A glutamate projects from a helix in the target, a metal-binding protein (or one domain of it), placing a negative charge beside a stretch of small and hydrophobic side chains. The binder facing this site is a nanobody.

Target sequence: MTTWITICDTCKRTDWDARAPGRTDGEALAELIETAAAAQPEVRTRRHSCLMGCTSGCNVTVQAAGKITYTLGDFEASGEAAEAIVGYAALHAVSDSGQVPYKTWPQGVKGHFVTRHPPLPPEDDTP

Starting nanobody: QVQLVESGGGLAKPGGSLRLSCVATGTDSSIYARGWYRQAPGKDRELVAEIYLRIFRRYADSVKGRFTISRDDAKNAVYLQMSDLKSEDTAVYYCNIQLIAKEDDLPYLENYWGQGTRVTVSS

Predicted structure:
């Protein structure tokens, strides 16, 4: 089973301009997540130019077909954030529903959940 | 069946070095973490070092800069290189593997332990 991490790569945190190397905080976090996820065959990554969560930035979405989708936010572009996000995604991939028991959460994702979305209804779910 | 075989313990002098090895067999699940814990007489078992999510490493503060964890995936092995040994490193060292398992379609972490290998550091 494969879980996707969708990474907002346009996120800019409040101190962005002071470090203007031309790379956003979202791009920096994306590079770290991509590196961490490369060793995880059950986790895939993609970038998206805006997840509309800039005030809770940086943010990512963790999703898989037929599973609950989670948006997580308020991350710094750090190695610790990247490993926590990828660790959560690896556990999400094992879950049939997308639910991950709180006891197993990486510490770095606790307090970072923004939204939860149920999976789309099955196409043949007609009353 | 998961089986863990530790080796490399023994007697060392302060300032010396030892290398612990742990070889796993019977794993057919994703490994979440693997590493080393230790237990000194009369104390609780404590984390020494681990590799988790294949590439990330943690160390106890007391061993940072002195111990190095590494792995050999072809042998399904994890190693602990212990340098600048101190008397407080005297303990039984246990190999640990955490596997991702499922119960009721939800993930959980299942722990497996070796039998322990004794490390004694004394003058």

All structures and binding changes here are computed, not measured in a lab. Numbering is sequential along each chain, with no antibody scheme.

Initially, the binder's CDR2 loop meets that glutamate, target Glu83, and a neighbouring helix, while CDR3 lies over target Leu91, Val94 and the loop that follows. Each variant makes its edits to the template, meaning the best binder so far.

Binder Arg54 touches target Ala39, Gln40 and Pro41 and forms a salt bridge with Glu42; binder Phe56 rests on target Ala36 and Glu83. True or false: with p.Arg54His and p.Phe56Tyr, predicted binding falls below the template's?

True, by a wide margin, and no reliable pose emerges. Histidine may lack the reach and charge to replace arginine, but the two edits cannot be separated.

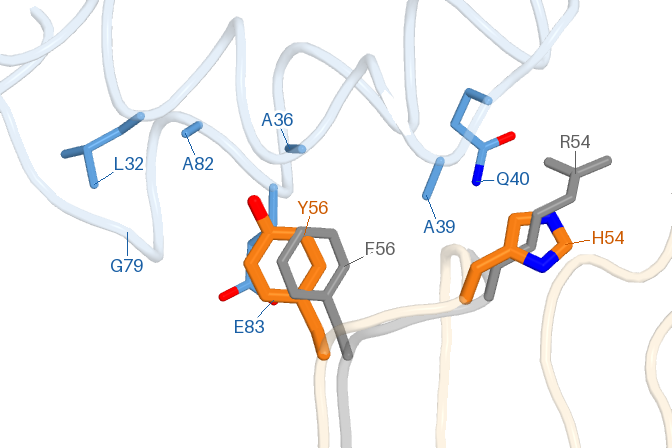
The edits p.Arg54His and p.Phe56Tyr near target Ala36, Gln40 and Glu83, with old side chains gray, new ones orange and target residues blue. Throughout, dashed lines are the polar contacts of just the one model drawn; the discussion ignores those that don't recur across predictions.

Binder Asp105 lies against target Asp96, their backbones hydrogen-bonded, while binder Glu110 has no lasting contact. A quick check on p.Asp105Gly with p.Glu110Arg: gain, loss or wash?

A large predicted gain, and this becomes the template. Gly105 keeps the backbone bond, and Arg110 finds no steady partner. Binder Pro107 and Tyr108 gain contacts with target Val100 and Pro101 respectively, though binder Lys102 loses its hydrogen bond to target Val94. Relief of repulsion between the aspartates is a plausible reason, perhaps helped by glycine's flexibility, but neither edit is tested alone.

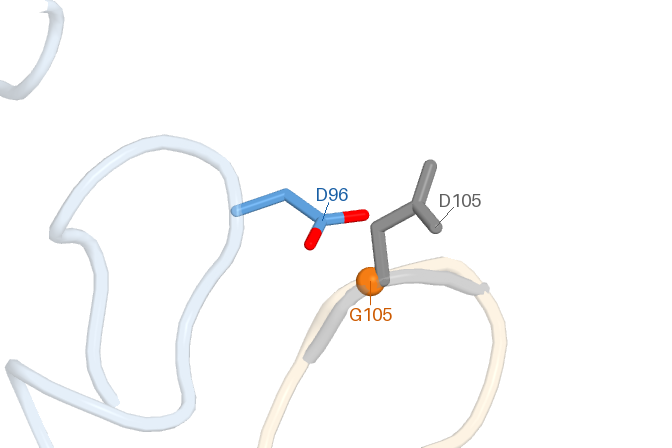
The edit p.Asp105Gly beside target Asp96.

Binder Leu53 touches target Gly87 and makes a backbone hydrogen bond to Gln40; binder Leu106 covers target Gln99 and Pro101. Would p.Leu53Phe with p.Leu106Thr leave binding unaffected?

No, predicted binding drops. Phe53 touches target Gln40 and Gly87 without the hydrogen bond, and Thr106 reaches only Pro101. The ring may displace CDR2, while the shorter threonine may cover too little surface.

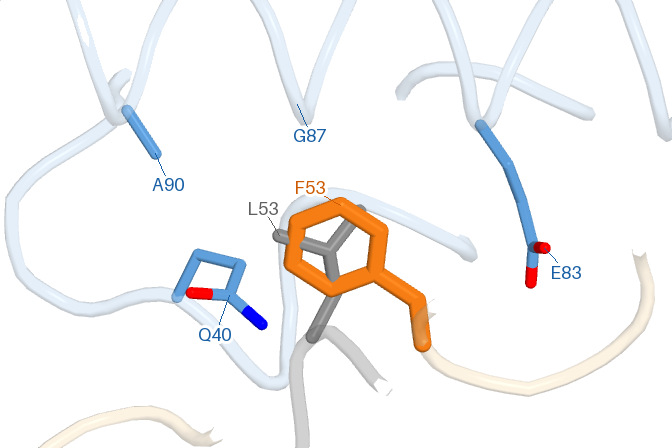
The edit p.Leu53Phe among target Gln40, Glu83 and Gly87.

Binder Phe56 sits on target Ala36 and Glu83, and binder Tyr108 on target Pro101. True or false: p.Phe56Trp with p.Tyr108Phe weakens modelled binding?

True. Trp56 keeps only target Glu83, Phe108 merely grazes target Thr104, and binder Arg54 loses its bonds to target Gln40 and Glu42. The altered rings may seat both loops less well.

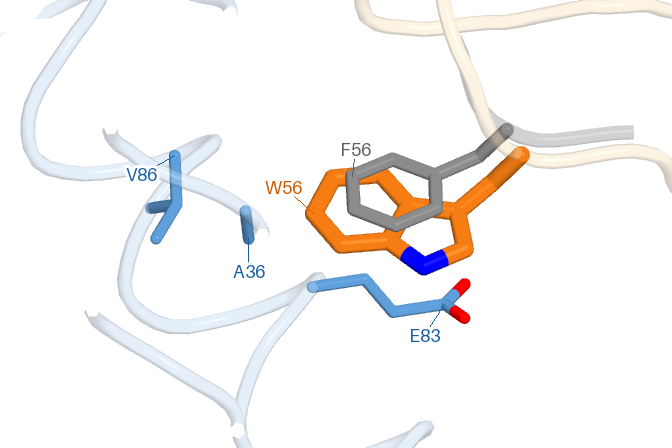
The edit p.Phe56Trp near target Ala36, Glu83 and Val86.

Binder Ile100 and Pro107 share target Leu91 and Val94, and the proline also meets Ser95, Val100 and Pro101. Is p.Ile100Met with p.Pro107Gln a gain, a loss or a wash?

A large predicted loss, leaving no dependable pose to inspect. This hydrophobic patch probably suits a rigid, nonpolar proline better than a flexible, polar glutamine, although methionine may contribute.

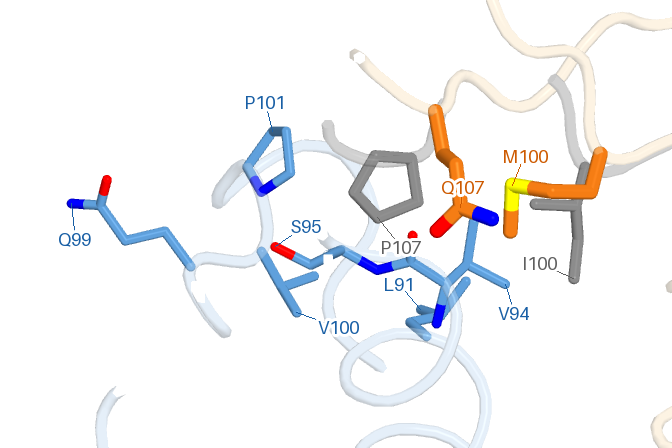
The edits p.Ile100Met and p.Pro107Gln, laid onto the template's pose near target Leu91, Val94 and Pro101.

Binder Tyr32, in CDR1, only brushes target Gly87, Leu91 and Pro106, while binder Phe56 contacts target Ala36 and Glu83. Is it true that p.Tyr32Phe with p.Phe56Tyr leaves binding unaffected?

Yes, the prediction is essentially unchanged, and the template stays. Phe32 settles onto target Gly87 and Leu91, and Tyr56 hydrogen-bonds to target Glu80 and Glu83. Binder Tyr52 and Leu53 lose their hydrogen bonds, so gains and losses may cancel.

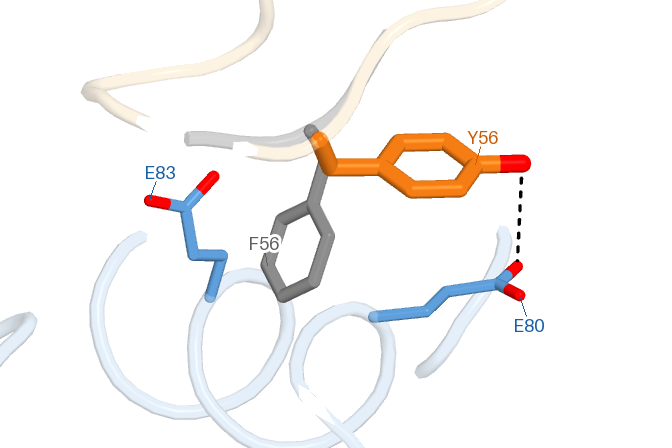
The edit p.Phe56Tyr near target Glu80 and Glu83, with the template laid onto the variant's pose.

Binder Ile55 touches target Ala39; binder Lys102 leans on target Val94 and forms a salt bridge with Asp96. True or false: with p.Ile55Met and p.Lys102Asn, the nanobody is expected to bind less well?

True. Met55 shifts to target Glu83, while binder residues 52 to 54 lose hydrogen bonds. Asn102 hydrogen-bonds to target Val94 and Asp96 but carries no charge. Either the missing salt bridge or the rearranged CDR2 could be responsible.

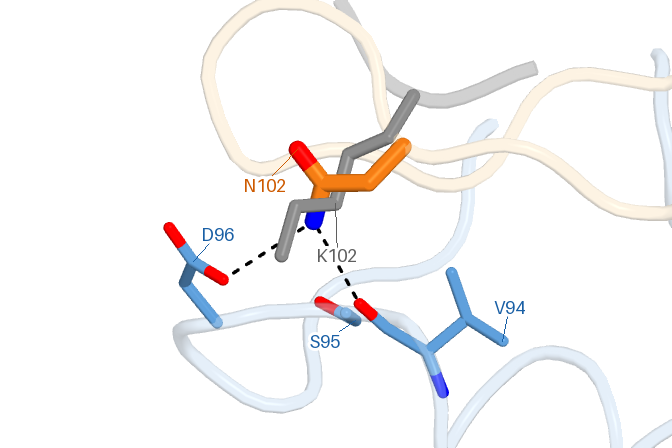
The edit p.Lys102Asn beside target Val94, Ser95 and Asp96.

Binder Lys102 pairs with target Asp96, and binder Pro107 nestles among target Leu91, Val94 and Pro101. A quick check on p.Lys102Ser with p.Pro107Arg: gain, loss or wash?

A large computed loss, with no trustworthy placement of the binder. Serine cannot form the salt bridge, and arginine brings bulk and charge to a mostly nonpolar patch; either might be costly.

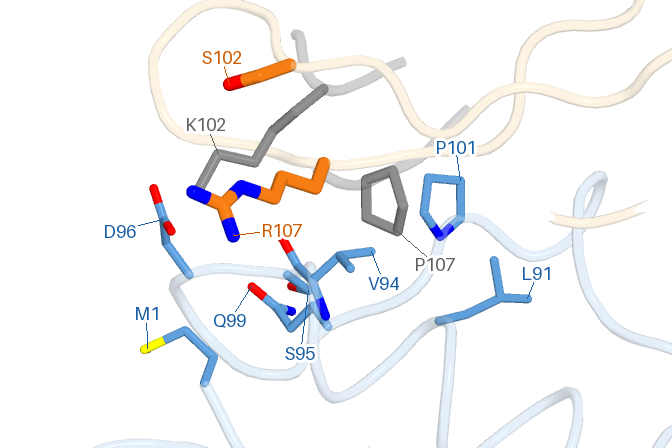
The edits p.Lys102Ser and p.Pro107Arg near target Leu91, Val94, Asp96 and Pro101.

Binder Tyr52 hydrogen-bonds to target Glu83, while binder Arg110 has no steady partner. Would p.Tyr52Thr with p.Arg110Tyr leave binding where it is?

No, predicted binding rises, and both edits enter the template. Thr52 keeps the hydrogen bond, and Tyr110 makes no lasting contact. Binder Tyr32 now rests on target Gly87 and Leu91, and binder Leu53 on target Gln40, although binder Arg54 lets go of target Gln40, Pro41 and Glu42. A smaller residue 52 may let its neighbours sit closer, but a role for position 110 cannot be excluded.

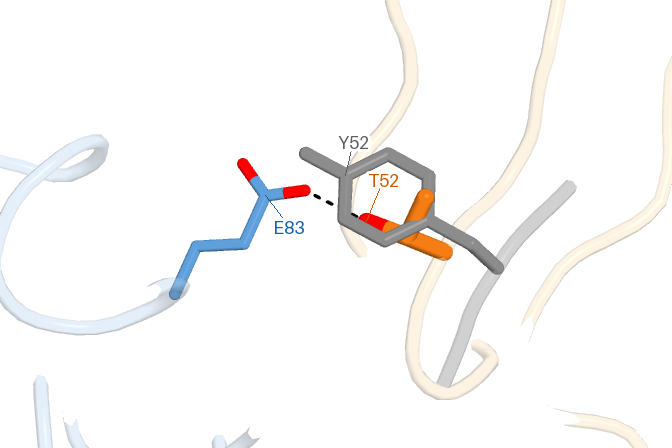
The edit p.Tyr52Thr beside target Glu83.

Binder Gly105 bonds backbone to backbone with target Asp96, and binder Leu109 touches target Thr104. True or false: p.Gly105Leu with p.Leu109Asn lowers predicted binding?

True, sharply, and the pose becomes uncertain. The loop may need glycine's small size or backbone freedom, and asparagine may fail to replace leucine's packing.

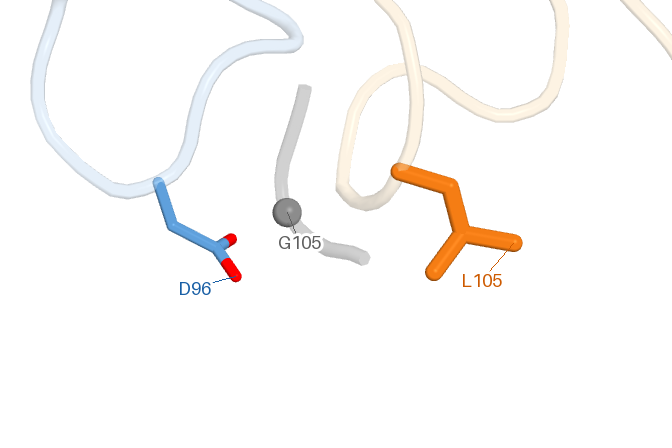
The edit p.Gly105Leu, laid onto the template's pose beside target Asp96.

Binder Ile55 now lies on target Thr35 and Ala36, while binder Gly105 holds the backbone of target Asp96. Gain, loss or wash for p.Ile55Lys with p.Gly105Trp?

A large predicted loss, without a credible pose. Bulk at binder position 105 is again suspect, though placing a charge where isoleucine packs could also hurt.

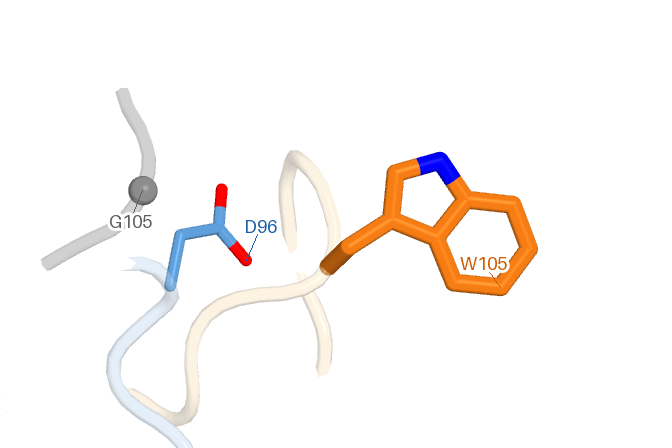
The edit p.Gly105Trp, laid onto the template's pose beside target Asp96.

Binder Thr52 hydrogen-bonds to target Glu83, and binder Ile55 contacts target Thr35 and Ala36. Is it true that p.Thr52Val with p.Ile55Val leaves binding unaffected?

Yes, modelled binding is about the same, and the template is retained. Val52 packs against target Glu83, and Val55 keeps Ala36. Valine resembles threonine in shape but has no hydroxyl, suggesting that compactness matters more at position 52 than the hydrogen bond.

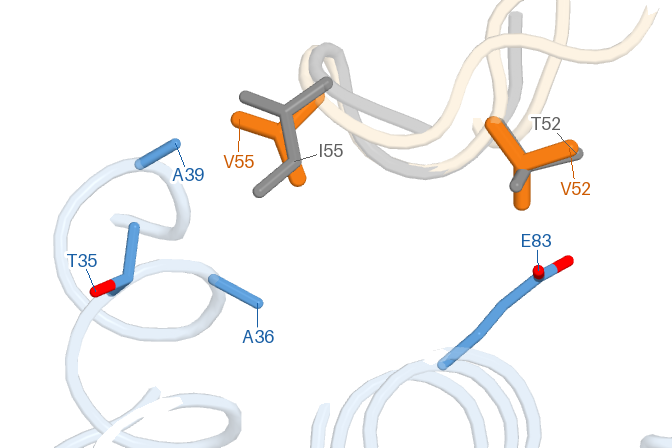
The edits p.Thr52Val and p.Ile55Val near target Thr35, Ala36 and Glu83.

Binder Phe56 spans target Ala36, Ala82 and Glu83, alongside binder Ile55 on target Thr35 and Ala36. True or false: with p.Ile55Val and p.Phe56Trp, computed binding falls short of the template's?

True. Val55 again loses target Thr35, while Trp56 keeps the same partners, so the contacts explain little. Since Val55 is tolerated in the preceding variant, tryptophan's bulk is the likelier cause.

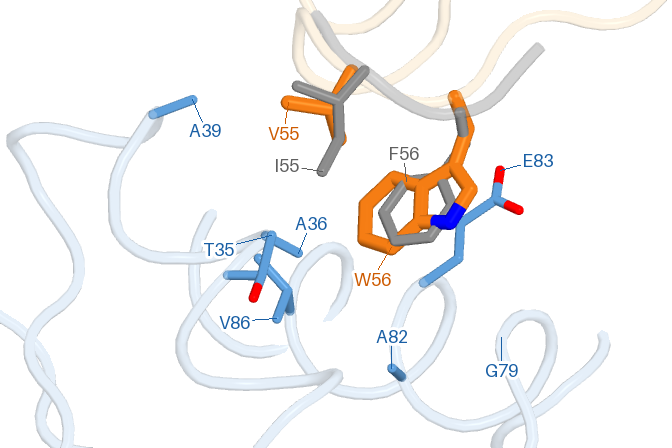
The edits p.Ile55Val and p.Phe56Trp near target Thr35, Ala36, Ala82 and Glu83.

Binder Thr52 bonds to target Glu83; binder Leu53 fits among target Gln40, Glu83, Val86 and Gly87. A quick check on p.Thr52His with p.Leu53Asn: gain, loss or wash?

A large predicted loss. Both new residues hydrogen-bond to target Glu83, but leucine's contacts with target Gln40, Val86 and Gly87 vanish, as does the salt bridge from binder Arg58 to Glu83. Extra polar contact seems a poor trade for that packing and charge pairing.

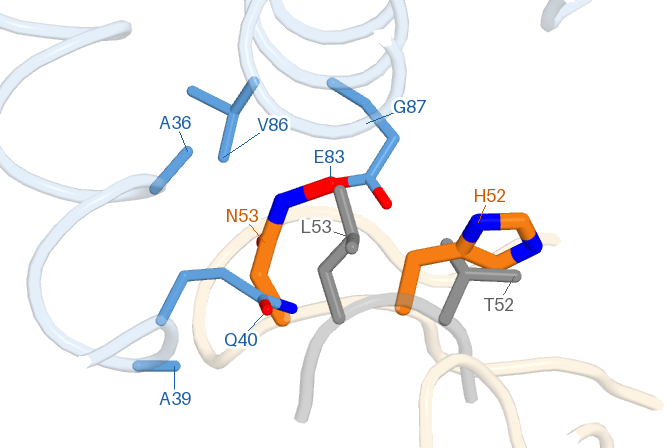
The edits p.Thr52His and p.Leu53Asn among target Gln40, Glu83, Val86 and Gly87.

Binder Arg54 touches target Ala39 and hydrogen-bonds to its backbone; binder Phe56 covers target Ala36, Ala82 and Glu83. Would binding be unaffected by p.Arg54Gly with p.Phe56Trp?

No, it is predicted to drop. Gly54 has no stable contact and binder Ile55 loses target Thr35, although Trp56 adds target Gly79. Losing arginine's hold on the helix and enlarging the ring may both count.

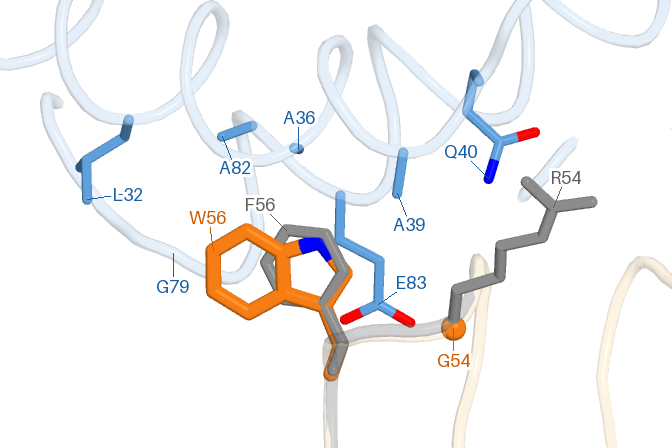
The edits p.Arg54Gly and p.Phe56Trp near target Ala36, Ala39, Gly79 and Glu83.

Binder Arg58 and Lys102 form salt bridges with target Glu83 and Asp96 respectively. True or false: p.Arg58Gly with p.Lys102Val reduces expected binding?

True, greatly. Gly58 has no steady partner, Val102 retains only target Val94, and binder Ile100 loses its contact with that valine. Removing charge pairs from both loops is the likely reason, though their separate shares are unknown.

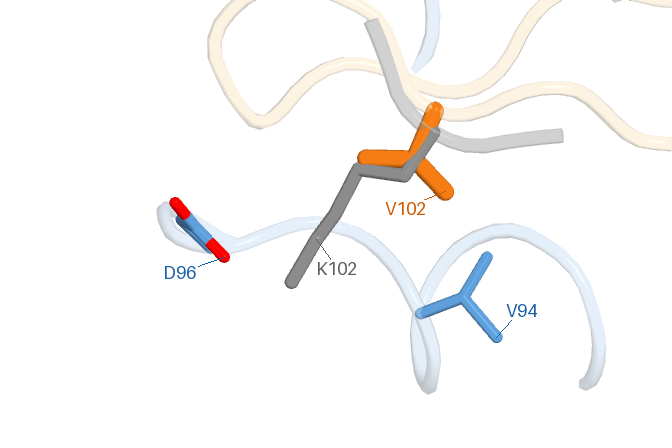
The edit p.Lys102Val beside target Val94 and Asp96.

Binder Leu53 sits among target Gln40, Glu83, Val86 and Gly87, and binder Leu106 on target Gln99 and Pro101. Is p.Leu53Arg with p.Leu106Ile a gain, a loss or a wash?

A large predicted loss, and the binder cannot be placed reliably. A long, charged arginine probably fits poorly between the helices, though isoleucine's different branching may also matter.

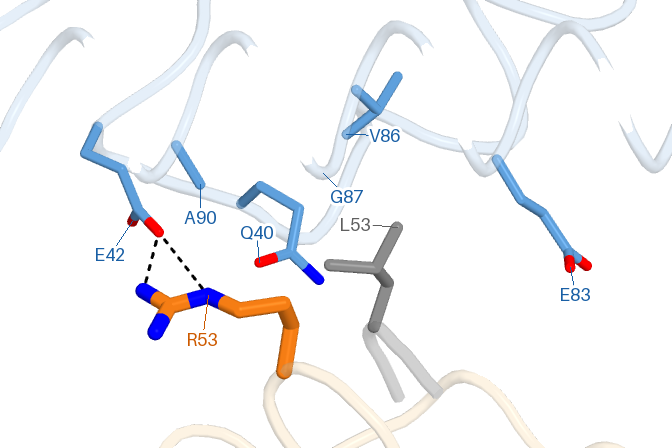
The edit p.Leu53Arg near target Gln40, Glu83, Val86 and Gly87.

The best design overall carries p.Tyr52Thr, p.Asp105Gly and p.Glu110Tyr relative to the start. It is predicted to bind far better, with moderate confidence in its modelled interface.

Final sequence: QVQLVESGGGLAKPGGSLRLSCVATGTDSSIYARGWYRQAPGKDRELVAEITLRIFRRYADSVKGRFTISRDDAKNAVYLQMSDLKSEDTAVYYCNIQLIAKEDGLPYLYNYWGQGTRVTVSS

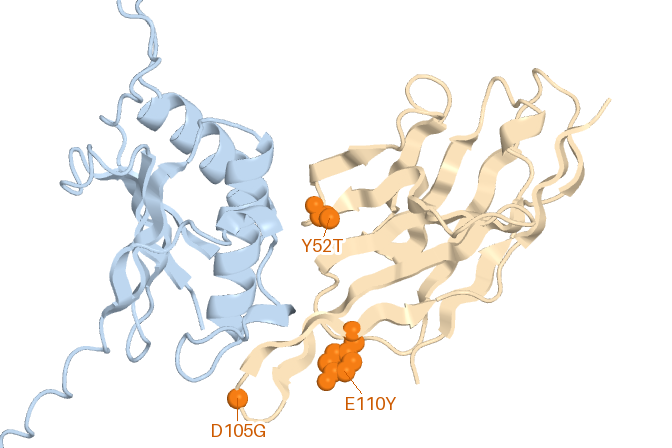
The final complex, with the target pale blue, the binder pale orange and side chains that differ from the start as orange spheres.

Along the target's helices, the predictions favor a closely fitted CDR2. That means a compact threonine or valine at binder position 52, Leu53 against target Gln40, Val86 and Gly87, and Arg54 reaching target Ala39. Binder position 55 suits a branched nonpolar residue, and position 56 suits phenylalanine, with tyrosine tolerated in one pairing. An aromatic ring at binder position 32 covers target Gly87 and Leu91.

In CDR3, they favor Ile100 and Pro107 on target Leu91 and Val94, Leu106 and Tyr108 around target Pro101, Leu109 on target Thr104, and Gly105 bonded to the backbone of target Asp96. Positive partners for the target's acids complete the interface: binder Arg58 for Glu83 and binder Lys102 for Asp96.

Because the edits come in pairs, individual preferences remain inferences. The predictions argue against acidic or bulky residues at binder position 105, tryptophan at 56, polar or larger replacements at 53 and 107, and giving up the salt bridges to target Glu83 and Asp96.